# Substitutions in a nanobody against 6-phosphogluconolactonase

The binder covers a patch of helices and loops on 6-phosphogluconolactonase from Chloroflexota, where aromatic side chains and prolines lie among charged residues.

Target sequence: MAERILVLDDLPAGAADLIGGELRAAIGERGVASIVLAGGGTPLAAYAALAAAPGINWARVHLFWGDERLVPPDDPGSNYRAAWQALIRNAPIPDDNVHRVRGEWPAEAAVADYAGQLQAWAAAHDPGAPNPWPRFDVALLGLGEDGHTASLFPGSPPATDTPVLAVSADYQGRPAGRVTLTPVVFNAARHVIFLVAGGGKAEAVYHTLRGDDDPRRYPAQRIRPTAGRETWLLDRAAARLLA

Starting nanobody (VHH) sequence: QVQLVESGGGLVQAGGSLRLSCAASGRTWSIWAMGWYRQAPGKQRELVAAINRPGIIKYGDFVKGRFTISRGNAKNTVYLQMNSLSVEDTAVYYCAATDEPTLGSEMKYPEDYAYWGQGTQVTVSS

All structures and outcomes here are computed rather than measured, so read every effect on binding as a prediction. Numbering runs sequentially along each chain and follows no antibody scheme. Each candidate makes one substitution in the baseline, the best binder design so far.

## p.Arg53Leu

Q: What happens when leucine replaces Arg53 in CDR2?

A: The candidate is predicted to bind far worse. Arg53 forms a salt bridge with target Asp95, whereas the leucine variant has no reliable placement on the target. Leucine cannot pair with a carboxylate, which probably explains the loss. Arg53 stays.

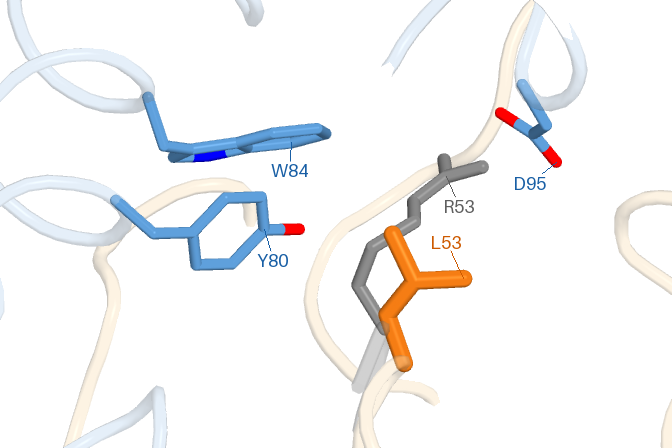
The p.Arg53Leu site, with the old side chain gray, the new one orange, and target Tyr80, Trp84 and Asp95 blue. In every panel, a dashed line is a polar contact in that particular model; the text follows the consensus of the predictions, so the two can differ.

## p.Ser30Tyr

Q: How does tyrosine fare in place of Ser30 in CDR1?

A: The predicted effect is negative, and serine is retained. Ser30 only grazes target Trp84 and Arg89, and with tyrosine the binding arrangement becomes uncertain. There may be too little room for a ring.

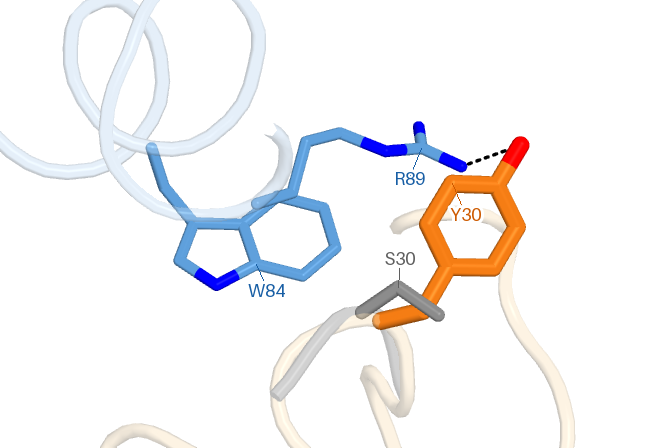
The p.Ser30Tyr site beside target Trp84 and Arg89.

## p.Ser105Asn

Q: What follows from exchanging Ser105 in CDR3 for asparagine?

A: The substitution is predicted to be tolerated, with no clear gain, so the baseline stands. Neither small polar residue holds a steady target contact. Binder Pro54 gains a backbone hydrogen bond to target Arg100, without evident benefit.

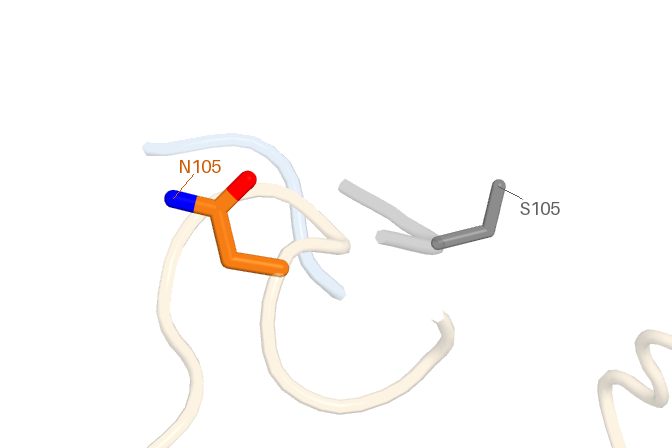
The p.Ser105Asn site, with the old binder laid onto the new pose and no target residue near enough to draw.

## p.Trp32Arg

Q: What does arginine do in place of Trp32 in CDR1?

A: It is predicted to destabilize the complex greatly. Trp32 rests against target Asp74, Tyr80 and Trp84, while the variant finds no convincing fit. Arginine could in principle pair with the aspartate, but it likely cannot replace the broad indole surface. Tryptophan remains.

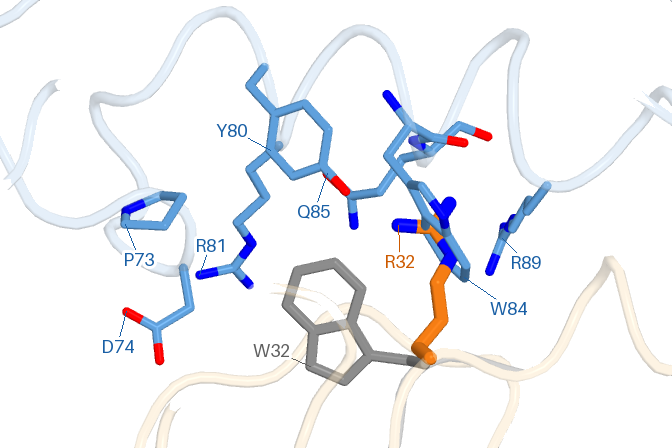
The p.Trp32Arg variant laid onto the earlier pose, with target residues including Asp74, Tyr80 and Trp84.

## p.Pro54Trp

Q: How does the design respond to tryptophan at Pro54 in CDR2?

A: This is expected to reduce affinity, so proline is kept. Pro54 lies against target Pro73, and the variant cannot be placed with confidence. Tryptophan may crowd that contact, or the loop may need proline's rigidity.

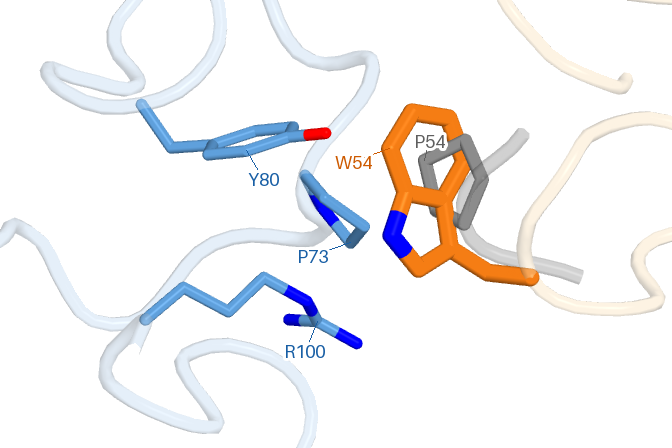
The p.Pro54Trp site with target Pro73, Tyr80 and Arg100.

## p.Trp29Ser

Q: What if Trp29 in CDR1 becomes serine?

A: The substitution is predicted to be damaging and is set aside. Trp29 covers target Ala91 and Pro92, and no dependable pose emerges with serine. A short polar side chain presumably leaves this nonpolar patch exposed.

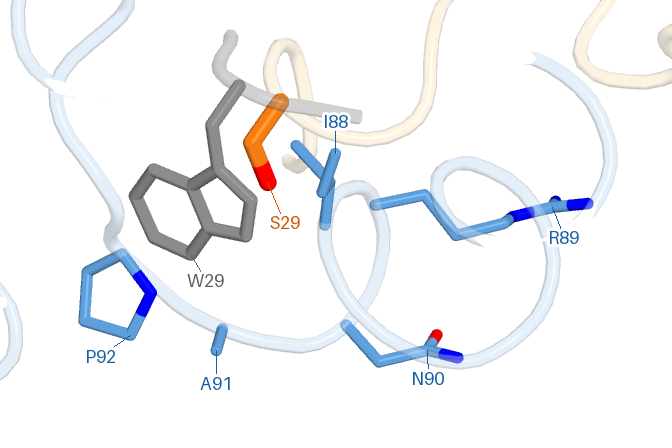
The p.Trp29Ser site with target residues Ile88 through Pro92.

## p.Arg53Tyr

Q: How does tyrosine compare with Arg53 in CDR2?

A: The candidate is predicted to bind worse, and arginine stays. The variant's pose is unresolved, but neutral tyrosine cannot reproduce the salt bridge to target Asp95. Together with the leucine result, this suggests that positive charge matters here.

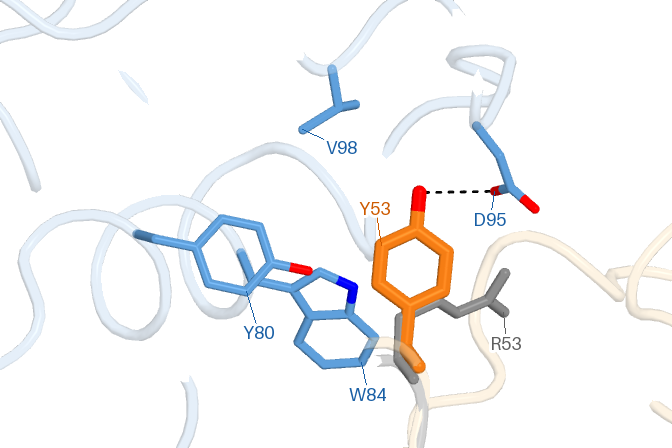
The p.Arg53Tyr site with target Tyr80, Trp84, Asp95 and Val98.

## p.Arg27Asn

Q: What is the effect of asparagine at Arg27 in CDR1?

A: It is predicted to destabilize the complex, leaving the baseline unchanged. Arg27 only brushes target Arg89 and Asn90, and the variant has no well-defined placement. Such faint contacts do not readily explain the loss.

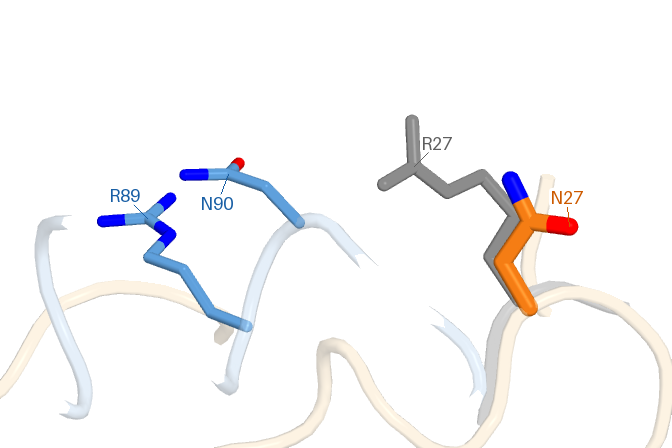
The p.Arg27Asn site near target Arg89 and Asn90.

## p.Trp32Val

Q: How does valine fare in place of Trp32 in CDR1?

A: The predicted effect is strongly negative, so Trp32 is retained. No trustworthy arrangement replaces its packing against target Asp74, Tyr80 and Trp84. Since neither hydrophobic valine nor long arginine serves, the large flat ring is probably what counts.

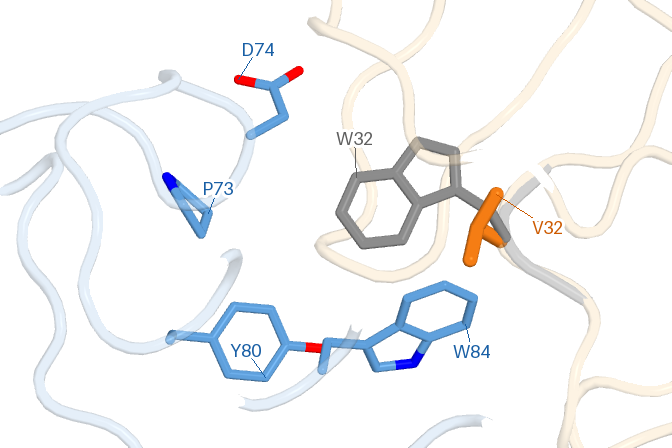
The p.Trp32Val variant laid onto the earlier pose, with target Pro73, Asp74, Tyr80 and Trp84.

## p.Ser105Tyr

Q: What happens with tyrosine at Ser105 in CDR3?

A: It is expected to reduce affinity and is not kept. Serine has no lasting target contact to lose, yet the variant's pose is uncertain. Given the neutral result for asparagine, tyrosine's bulk may be the difficulty.

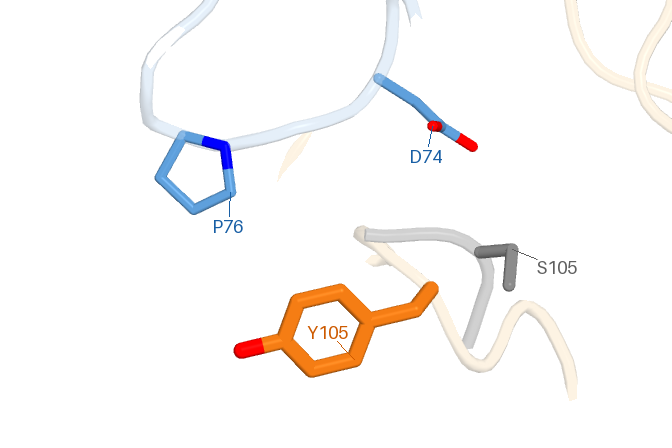
The p.Ser105Tyr site with target Asp74 and Pro76.

## p.Gly104Val

Q: What if Gly104 in CDR3 becomes valine?

A: The substitution is predicted to stabilize the complex and enters the baseline. Glycine scarcely reaches target Asp74, whereas Val104 makes a backbone hydrogen bond to it. Valine's side chain cannot form that bond itself, but its branching may restrain the loop in a suitable shape.

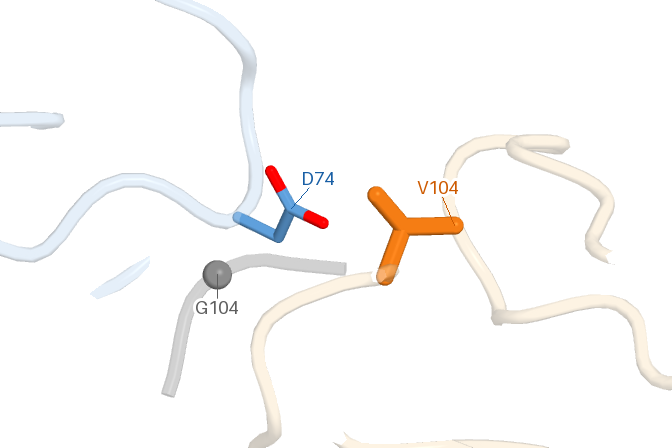
The p.Gly104Val site and target Asp74, with the old binder laid onto the new pose.

## p.Ile56Met

Q: How does methionine compare with Ile56 in CDR2?

A: This candidate is predicted to bind better and becomes the baseline. In the Val104 design, Ile56 touches target Pro73, while Met56 lies across both Pro73 and Asp74. The longer, more flexible chain may follow this loop more closely. The gain comes even though binder Asn52 loses its hydrogen bond to target Asp74.

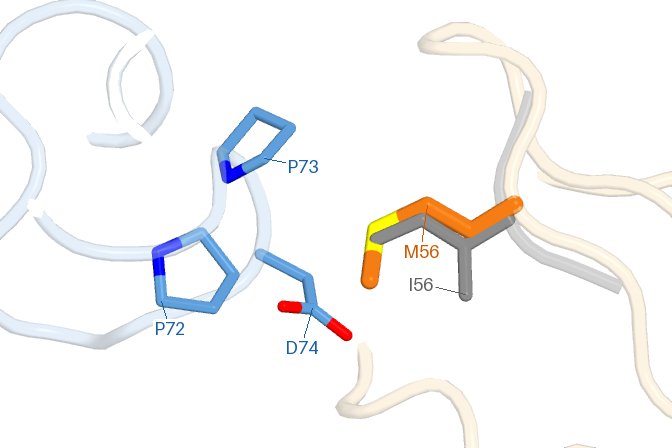
The p.Ile56Met site with target Pro72, Pro73 and Asp74.

## p.Asn52Gly

Q: What follows from replacing Asn52 in CDR2 with glycine?

A: The substitution is predicted to be severely damaging, so asparagine stays. Asn52 now makes only marginal contact with target Asp74, and glycine makes none that persists. This small difference does not account for so large a loss. Glycine may loosen the loop that presents binder Arg53 and Pro54.

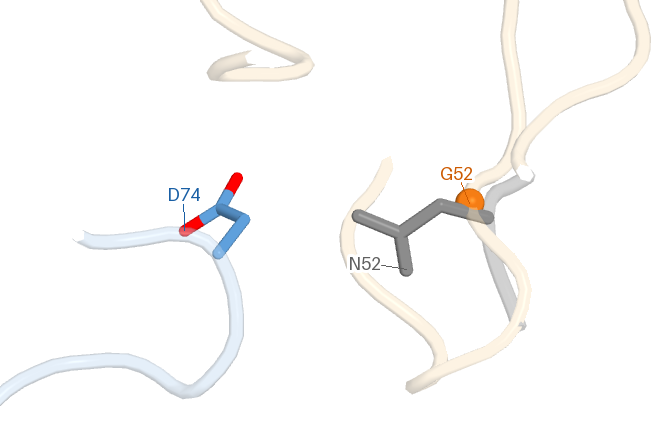
The p.Asn52Gly site beside target Asp74.

## p.Asp112Leu

Q: What does leucine do in place of Asp112 in CDR3?

A: It is expected to enhance affinity and is carried forward. Neither residue steadily contacts the target, but binder Trp29 gains a hydrogen bond to the backbone of target Arg89. Trading a charge for a nonpolar side chain may act indirectly, by shifting how the loops sit.

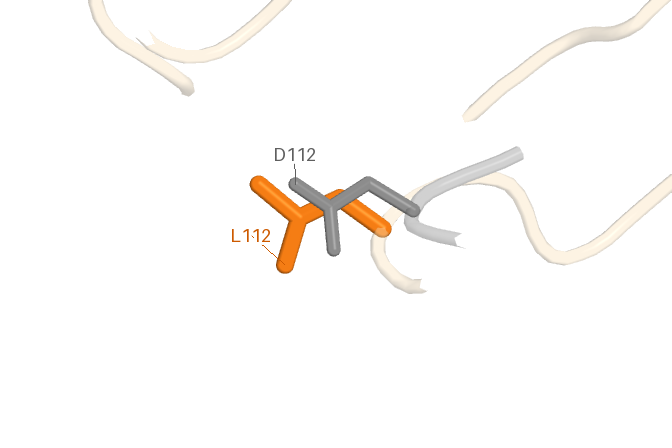
The p.Asp112Leu site, with no target residue near enough to draw.

## The resulting design

The best design of the series combines p.Ile56Met, p.Gly104Val and p.Asp112Leu. It is predicted to bind far better than the start, with moderate confidence in the modelled interface.

Final sequence: QVQLVESGGGLVQAGGSLRLSCAASGRTWSIWAMGWYRQAPGKQRELVAAINRPGMIKYGDFVKGRFTISRGNAKNTVYLQMNSLSVEDTAVYYCAATDEPTLVSEMKYPELYAYWGQGTQVTVSS

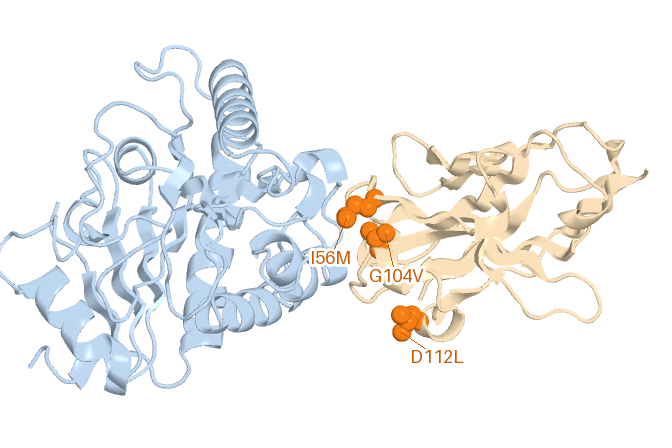
The whole final complex, with the target pale blue, the binder pale orange and the substituted side chains as orange spheres.

## What this target wants from a binder

The predictions favor large aromatic side chains in CDR1, with Trp32 against target Asp74, Tyr80 and Trp84, and Trp29 against target Arg89, Ala91 and Pro92. They also favor a positive charge at binder position 53, facing target Asp95. In the final model, framework Lys75 pairs with that same aspartate, binder Glu100 pairs with target Arg89, and binder Pro101 rests on target Arg81, Trp84 and Gln85, though no candidate tests these positions.

Around target Pro73 and Asp74, the preferred binder residues are Pro54, flexible Met56 and Val104 with its backbone hydrogen bond. Away from direct contact, leucine is favored over aspartate at binder position 112.

The predictions argue against replacing Trp29 or Trp32, neutralizing Arg53, or putting bulky rings at binder positions 30, 54 and 105. They also favor keeping binder Arg27 and Asn52, since a residue that makes little contact can still be costly to replace.